Biochemist: The target is an ankyrin repeat domain-containing protein from Enterobacteriaceae.

Target sequence: MINKTVINIDRISIFSVQTEEQYLQNKDLIDINEIEPIYGNNALWGADEDKTSWLIKHGININHTNGDDFNVLFATGNTISKIKILVEHGIDINHVDRDGFNALFHFNHYPELEITKHLLKIGIDTDMYKGPTAEEELFQHMPVRFVNLIKEQIAIDTSKCEKEILSNVLNTKEIKLTKRERL

Starting minibinder: MTKEEAIKFILEIIVYHTAELEALEKSNHPKKMKEDRRDFLVFRLDVAASRYKLKTGDDNAEEAAKKI

Predicted starting complex, target first:
């Protein structure tokens, strides 16, 4: 898929620049928000952690969506460190693509088990589909180890919610008893 | 959202990704890129076809998609 005119080193662009110093030296020639024509990606796609950091520092659109309606969280080859940088700076972890699926569902096809664990840890929505009618059958399209991780997180989240509801009920009873006793 | 609206949405996904797949097969892109993209599109088509069958009982989502 690589178009040689897209990767022409003689034309400087945000995609060809490797260091912050190169960017600053050539800033007048560079559109930091340039969109490549094949996938519709900005420069966050394929950037290492250092480039990701200075791109964000200099105002790249962190929530840019490409031709599949993916943000960069959906990109293959991201590291946990890059994802942490993106999350810290406000990437929408619950973004859904054109078909209505979030990144958690996306990674079941390109199995990135450690990324999946990290997404679950940071609270990505385990309801992986945001379209017409919920689709419980999605698990049948996923590797068992990913299904097990997601079901375990659902169980954890459910237990936390039940504990919070119980705590709120007990606090409400305590408040009402205190008021009655004083009257 | 009605059952009919959900079915229409699923069929529109199938139409869109089928067209993408046909365009991909005609393209001059590198073999590795085409293989990766085909794999993604086929997966999404399989998911959509399974969802269509669940909603309608019909295992021929491709034929139904041609009618919209």
């Amino acid at each position: 898929m690589i178009n040689k005119t897209v990767i022409n080193i003689d034309r400087i662009s945000i995609f060809s620049v490797q260091t912050e110093e190169q960017y600053l030296q050539n800033k007048d020639l560079i559109d930091i928000n340039e969109i490549e024509p094949i996938y519709g990606n900005n420069a966050l796609w394929g950037a290492d952690e250092d480039k990701t950091s200075w791109l964000i520092k200099h105002g790249i659109n962190i929530n840019h969506t490409n031709g599949d309606d993916f943000n960069v969280l959906f990109a293959t080859g991201n590291t946990i460190s890059k994802i942490k940088i993106l999350v810290e700076h406000g990437i929408d972890i619950n973004h859904v693509d054109r078909d209505g699926f979030n990144a958690l569902f996306h990674f079941n096809h390109y199995p990135e088990l450690e990324i999946t664990k990290h997404l679950l840890k940071i609270g990505i929505d385990t309801d992986m589909y945001k379209g017409p009618t919920a689709e419980e059958e999605l698990f049948q399209h996923m590797p068992v180890r990913f299904v097990n991780l997601i079901k375990e997180q659902i169980a954890i989240d459910t237990s936390k919610c039940e504990k919070e509801i119980l705590s709120n009920v007990l606090n409400t009873k305590e408040i009402k008893l205190t008021k009655r006793e004083r009257l | 959202m009605t059952k009919e609206e959900a079915i229409k949405f699923i069929l529109e996904i199938i139409v869109y990704h089928t067209a993408e797949l046909e365009a991909l097969e005609k393209s001059n892109h590198p073999k590795k890129m085409k293989e990766d993209r085909r794999d993604f599109l086929v997966f999404r088509l399989d998911v959509a076809a399974s969802r269509y069958k669940l909603k309608t009982g019909d295992d021929n989502a491709e034929e139904a998609a041609k009618k919209i």

Structural biologist: All the structures and outcomes we discuss are computed predictions about the binding interface, not measurements.

Biochemist: The first round puts Phe40Leu/Arg44Ser into the binder's second helix. What happens?

Structural biologist: Predicted binding is much weaker. Originally, Phe40 rests against target Phe70, while Arg44 forms salt bridges with target Asp97 and Asp99 and touches Phe101. The variant cannot be placed reliably. Losing both an aromatic ring and a complementary charge is a plausible cause, but their effects can't be separated.

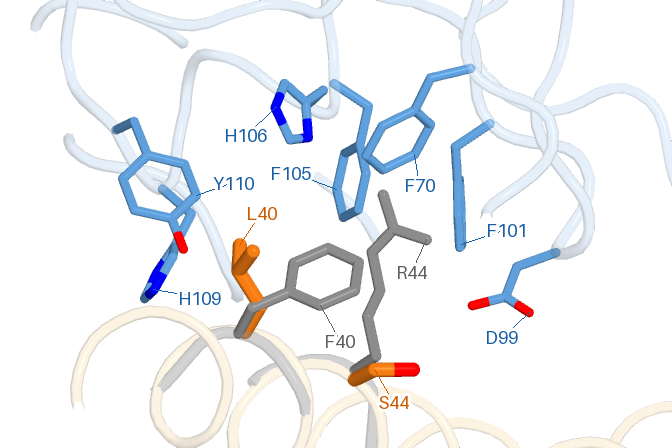
Phe40Leu/Arg44Ser overlaid on the earlier pose, with old side chains gray, new ones orange and target residues, including Phe70 and Asp99, blue. Throughout, dashed lines are the polar contacts of just the one model drawn; the text follows the consensus of the predictions, so the two can differ.

Biochemist: What about Arg37Phe/Leu54Phe, on the same helix?

Structural biologist: Predicted affinity is far lower, so the starting design remains the incumbent. Its Arg37 pairs with target Asp68, and Leu54 lies against target Glu137. No dependable pose emerges, though phenylalanine clearly cannot replace that salt bridge.

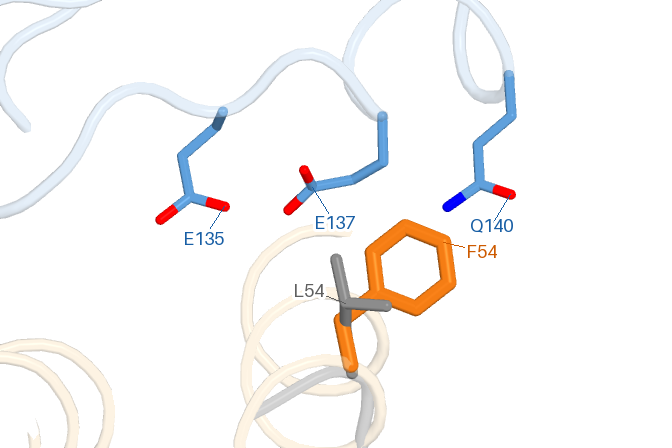
Leu54Phe overlaid on the earlier pose, near target Glu135, Glu137 and Gln140.

Biochemist: And Ala6Glu/Leu54Glu, one mutation in each helix?

Structural biologist: The pair is predicted to weaken binding greatly, leaving the binder's position uncertain. Ala6 only grazes target Pro132. Leu54 sits against target Glu137, so I suspect a glutamate there meets charge repulsion.

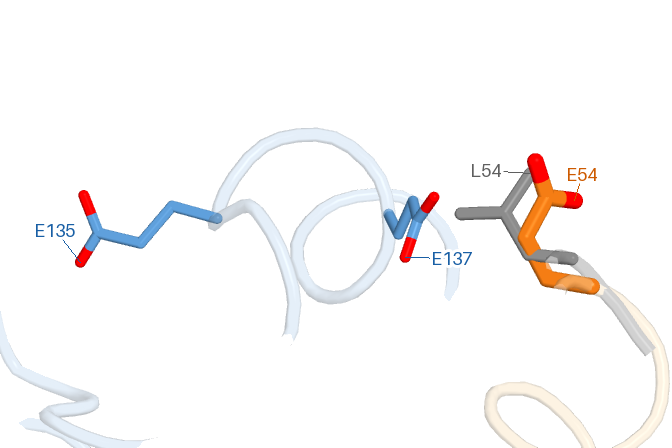
Leu54Glu beside target Glu135 and Glu137.

Biochemist: How does Pro30Val/Val47Glu fare?

Structural biologist: It has much lower predicted affinity, and no trustworthy pose. Binder Pro30 is a loop residue without lasting target contact, whereas Val47 nestles against target Phe105 and His141. Burying a charge among those rings is probably costly, although the loop mutation could also matter.

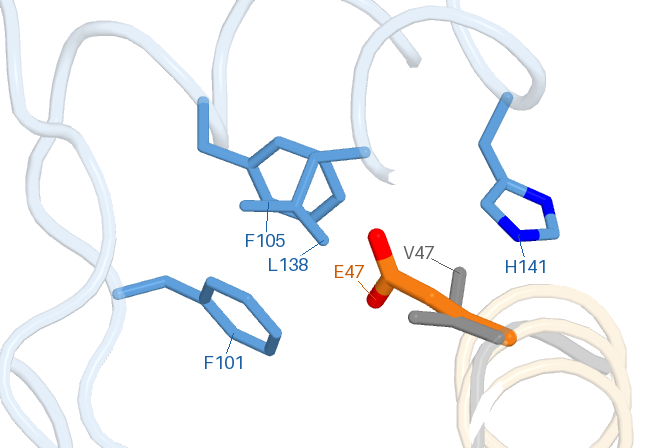
Val47Glu superimposed on the earlier pose, among target Phe101, Phe105, Leu138 and His141.

Biochemist: What does Arg51Tyr do alone?

Structural biologist: It sharply weakens predicted binding. Arg51, on the second helix, lies against target Tyr129 and hydrogen-bonds to it. The variant has no reliable placement, so I can only infer that a rigid, neutral ring substitutes poorly for arginine's flexible reach and charge.

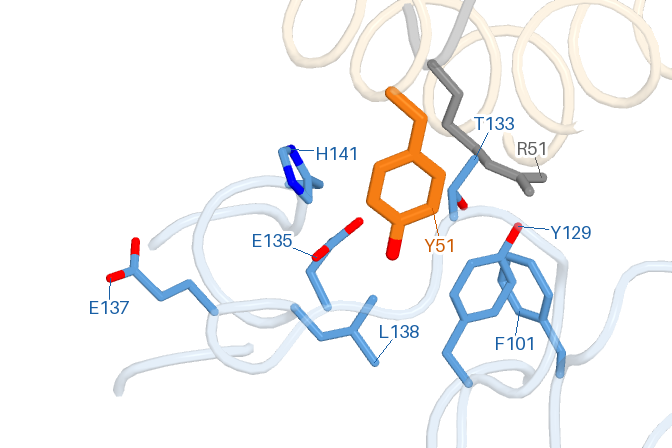
Arg51Tyr with target Phe101, Tyr129 and Glu137.

Biochemist: Next is Phe9Asn/Phe40Val.

Structural biologist: Binding is predicted to be far weaker. Phe9, on the first helix, covers target Asp99 and Pro132, and Phe40 meets target Phe70. Both replacements remove broad nonpolar surfaces, which may be why the variant finds no convincing pose.

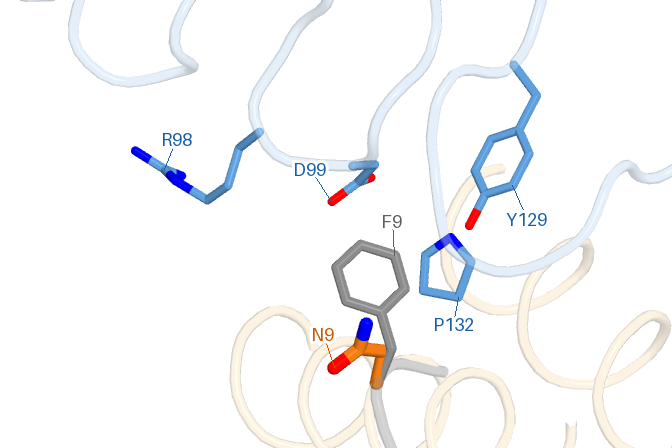
Phe9Asn overlaid on the earlier pose, near target Asp99, Tyr129 and Pro132.

Biochemist: What comes of His17Arg/Leu54Phe?

Structural biologist: Predicted binding is much stronger, and this becomes the incumbent. On the first helix, His17 hydrogen-bonds to target Asp99; arginine instead forms salt bridges with Asp68 and Asp99, despite the target's positive Arg98 nearby. Phe54 keeps leucine's contact with target Glu137 and adds Ala134. Binder Tyr16 also gains hydrogen bonds to target Asp99 and the Arg98 backbone, while Phe9 leaves target Pro132.

A positive charge seems well suited to this acidic patch, though neither mutation is isolated. Since Phe54 is acceptable here, Arg37Phe looks the likelier culprit in the second round.

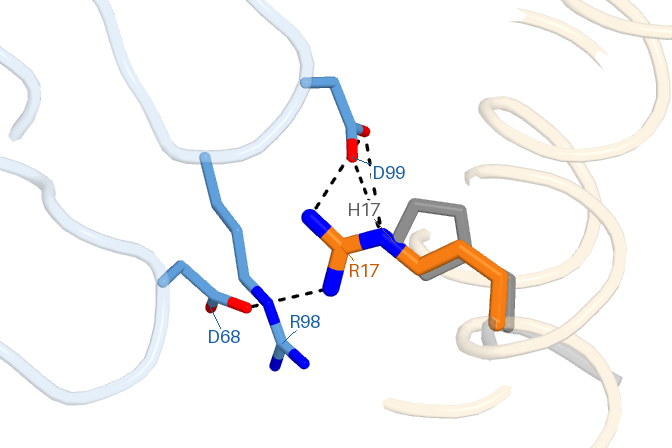
His17Arg with target Asp68, Arg98 and Asp99.

Biochemist: From that incumbent, what about Phe9Trp/Ile13Trp?

Structural biologist: Predicted affinity falls steeply. Both original side chains touch target Asp99, and Phe9 also meets target Tyr129. Tryptophans on adjacent helical turns may crowd these loops, but the pose is too uncertain to confirm it.

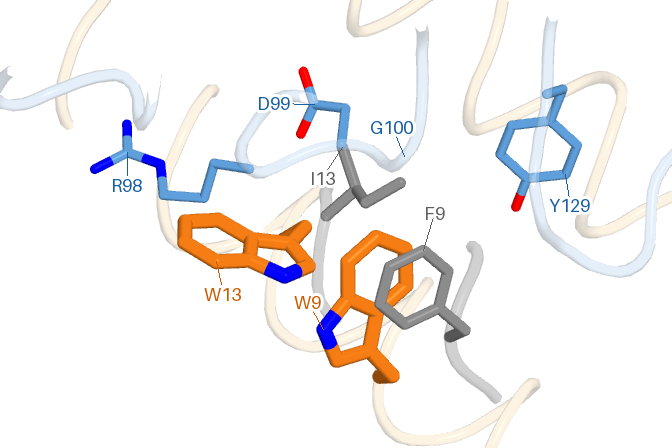
Phe9Trp/Ile13Trp near target Arg98, Asp99, Gly100 and Tyr129.

Biochemist: And Arg37Met/Arg44Val?

Structural biologist: That is predicted to weaken binding severely, with no settled placement. Nonpolar side chains cannot reproduce the salt bridges from Arg37 to target Asp68 or from Arg44 to target Asp97 and Asp99. This fits the earlier suggestion that the aspartates need positive partners.

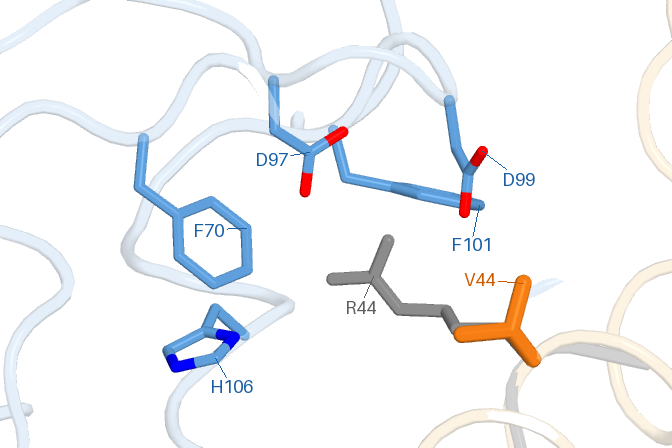
Arg44Val superimposed on the earlier pose, near target Asp97, Asp99 and Phe101.

Biochemist: How about Phe43Leu/Arg51Tyr?

Structural biologist: Predicted binding is much weaker. Phe43, on the second helix, spans target Phe105 and His109, but leucine reaches only His109. The incumbent's Arg51 touches target Tyr129 and pairs with Glu137, whereas tyrosine holds no consistent contact. Binder Tyr16 loses its hydrogen bonds and Val47 loses target His141, although Arg44 gains a hydrogen bond to target His106. Arg51Tyr is already damaging alone, so the cost of Leu43 is unclear.

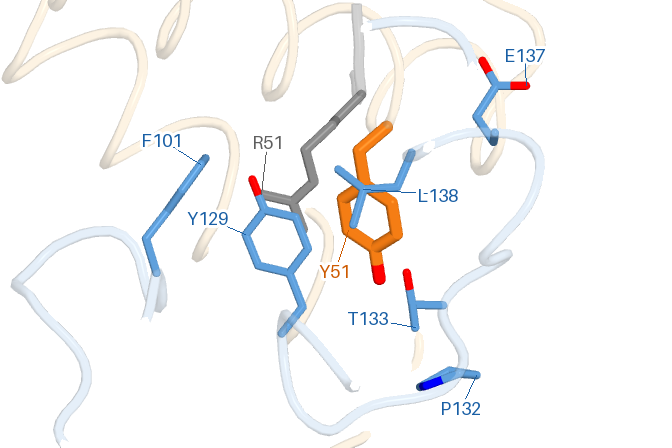
Arg51Tyr among target Tyr129, Thr133, Glu137 and Leu138.

Biochemist: What follows from Arg51Gln/Phe54Val?

Structural biologist: Lower predicted affinity. Gln51 touches target Thr133, giving up Tyr129 and the Glu137 salt bridge. Val54 retains target Glu137 but not Ala134. A new contact between binder Ile10 and target Pro132 apparently doesn't compensate for the shorter side chains.

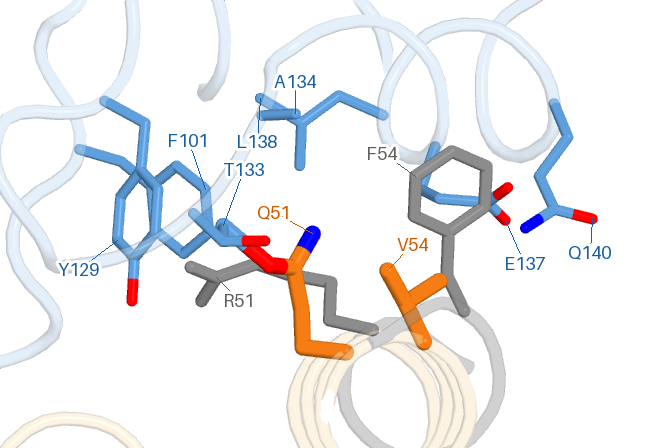
Arg51Gln/Phe54Val with target Tyr129, Thr133, Ala134 and Glu137.

Biochemist: Back on the first helix, what does Tyr16Gly/Arg17Leu do?

Structural biologist: It makes predicted binding far weaker, and the pose becomes unreliable. Glycine removes the ring and hydroxyl that engage target Arg98 and Asp99, and leucine cannot pair with target Asp68 or Asp99. Glycine may also destabilize the helix.

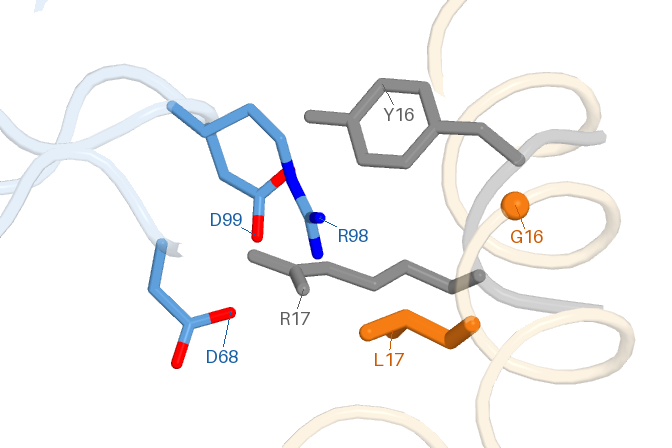
Tyr16Gly/Arg17Leu beside target Asp68, Arg98 and Asp99.

Biochemist: And Glu20Asp, further along that helix?

Structural biologist: Predicted affinity is higher, so Asp20 joins the incumbent. The contacts don't readily explain why: the shorter side chain loses glutamate's salt bridge to target Arg98 and stays near the like-charged target Asp68. Elsewhere, binder Arg51 gains packing against target Phe101, perhaps reflecting a small shift in fit.

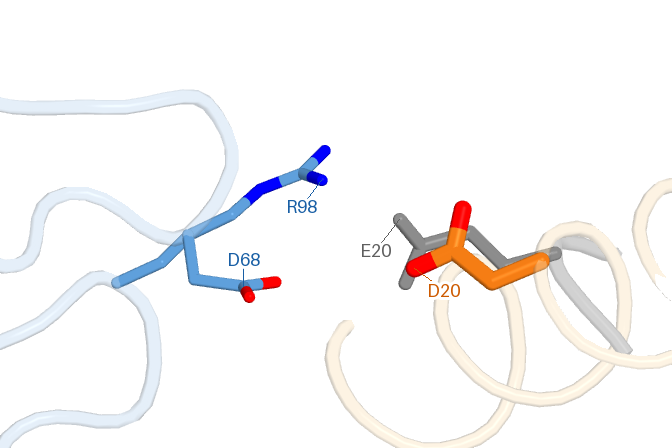
Glu20Asp with target Asp68 and Arg98.

Biochemist: Next comes Met33Gln/Arg51Gln, both on the second helix.

Structural biologist: These are predicted to weaken binding. Met33 leans on target Tyr39, while glutamine merely brushes it and Ile38. Gln51 keeps the hydrogen bond to target Tyr129 and adds Thr133, but loses Phe101 and Leu138. Binder Phe9 also shifts from target Asp99 toward Gly131 and Pro132. Reduced nonpolar packing at either mutated site could be responsible.

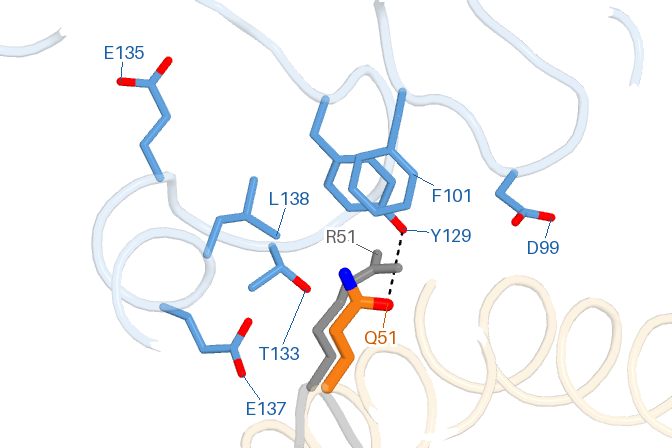
Arg51Gln among target Phe101, Tyr129, Thr133 and Leu138.

Biochemist: What about Phe40Thr by itself?

Structural biologist: Predicted affinity is much lower. The incumbent's Phe40 covers target Asp68 and Phe70. Threonine still touches Phe70 and hydrogen-bonds to target Tyr110, but loses Asp68; among other shifts, binder Arg51 leaves target Phe101. The new hydrogen bond seems a poor trade for a large ring, consistent with the earlier leucine and valine variants.

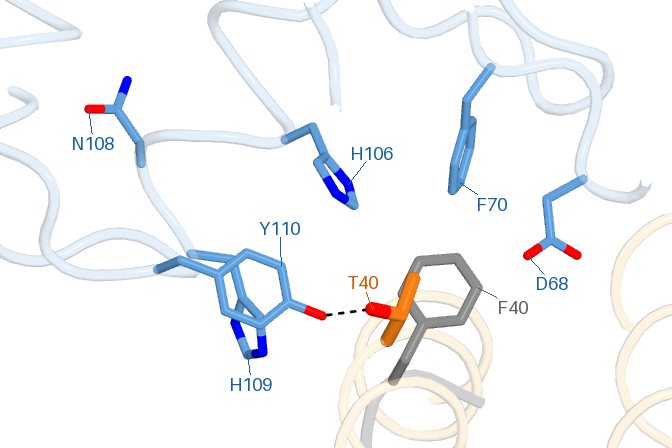
Phe40Thr near target Asp68, Phe70 and Tyr110.

Biochemist: How does Met1Trp/Ile13Lys turn out?

Structural biologist: Far weaker in predicted binding. At the binder's tip, Trp1 keeps methionine's contact with target Pro132 and adds Gly131. Lys13 stays against target Asp99 and hydrogen-bonds to the Arg98 backbone. Those local gains don't explain the drop. It may reflect rearrangement elsewhere, since binder Phe9 loses target Asp99 and Arg51 loses target Phe101.

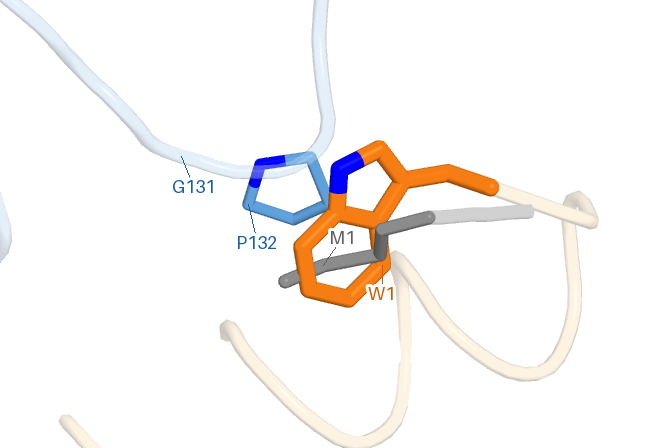
Met1Trp beside target Gly131 and Pro132.

Biochemist: And Ala6Glu/Lys55Trp?

Structural biologist: The pair is predicted to strengthen binding, and both mutations carry forward. Where alanine touches only target Pro132, Glu6 also lies against target Tyr129 and hydrogen-bonds to it. On the second helix, Lys55 scarcely reaches target Thr133, whereas Trp55 rests on Pro132, and aromatic rings often pack well against proline. Binder Phe9 adds target Lys130. Either mutation could drive the gain, but tolerance of Glu6 points toward Leu54Glu as the third round's problem.

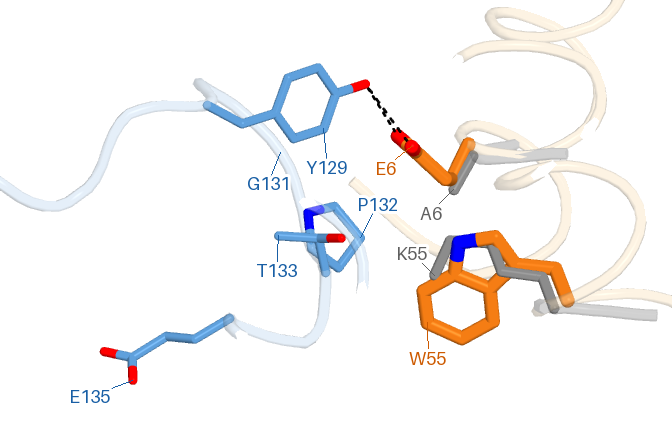
Ala6Glu/Lys55Trp with target Tyr129, Pro132 and Thr133.

Biochemist: What does Asp39Ser do on the second helix?

Structural biologist: Predicted binding is essentially unchanged, and the incumbent stays. Asp39 only skims target His109, and serine makes no lasting contact, suggesting a peripheral position. Binder Glu6 and Arg51 gain hydrogen bonds to target Thr133, while some nearby packing is lost.

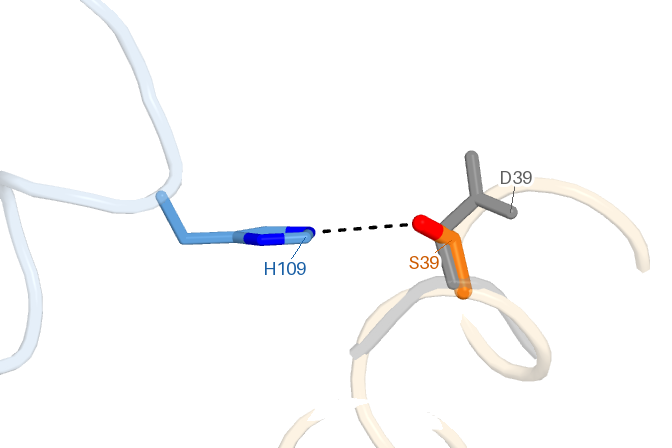
Asp39Ser near target His109.

Biochemist: Which design is best overall?

Structural biologist: The one carrying Ala6Glu/His17Arg/Glu20Asp/Leu54Phe/Lys55Trp. Its interface is confidently modelled, and its predicted binding is much stronger than the starting design's.

Final sequence: MTKEEEIKFILEIIVYRTADLEALEKSNHPKKMKEDRRDFLVFRLDVAASRYKFWTGDDNAEEAAKKI

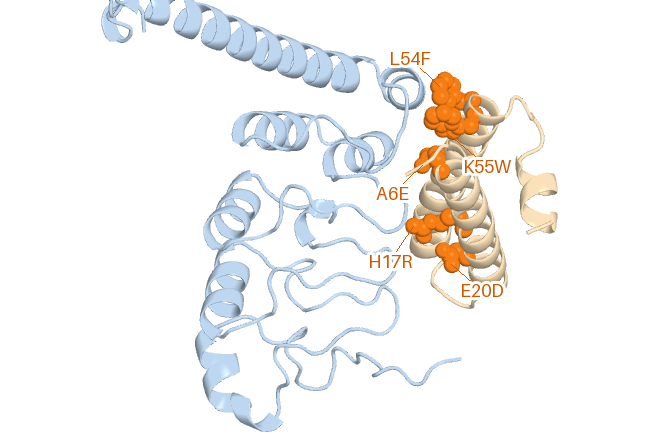
The final complex, with the target pale blue, the binder pale orange and side chains that differ from the start as orange spheres.

Biochemist: So what does this target want from a binder?

Structural biologist: The predictions favor arginines at binder positions 17, 37 and 44, facing the target's acidic Asp68, Asp97 and Asp99, with Tyr16 hydrogen-bonding alongside. They also favor nonpolar cover for the target's rings: Phe40 on Phe70, Phe43 and Val47 on Phe105 and His141, and Met33 on Tyr39. Binder Arg51 supplies the reach to target Phe101 and Tyr129. Around it, Glu6 offers a hydrogen bond to Tyr129, while aromatic Phe54 and Trp55 cover target Ala134 and Pro132. At binder position 20, aspartate is preferred to glutamate, for unclear reasons.

Single mutations argue most directly for keeping Phe40 and Arg51. Paired mutations, less decisively, warn against neutralizing the other interface arginines, placing acids at 47 or 54, or enlarging 9 and 13 together. Extra contacts alone don't ensure higher predicted affinity, especially when existing packing is lost in exchange.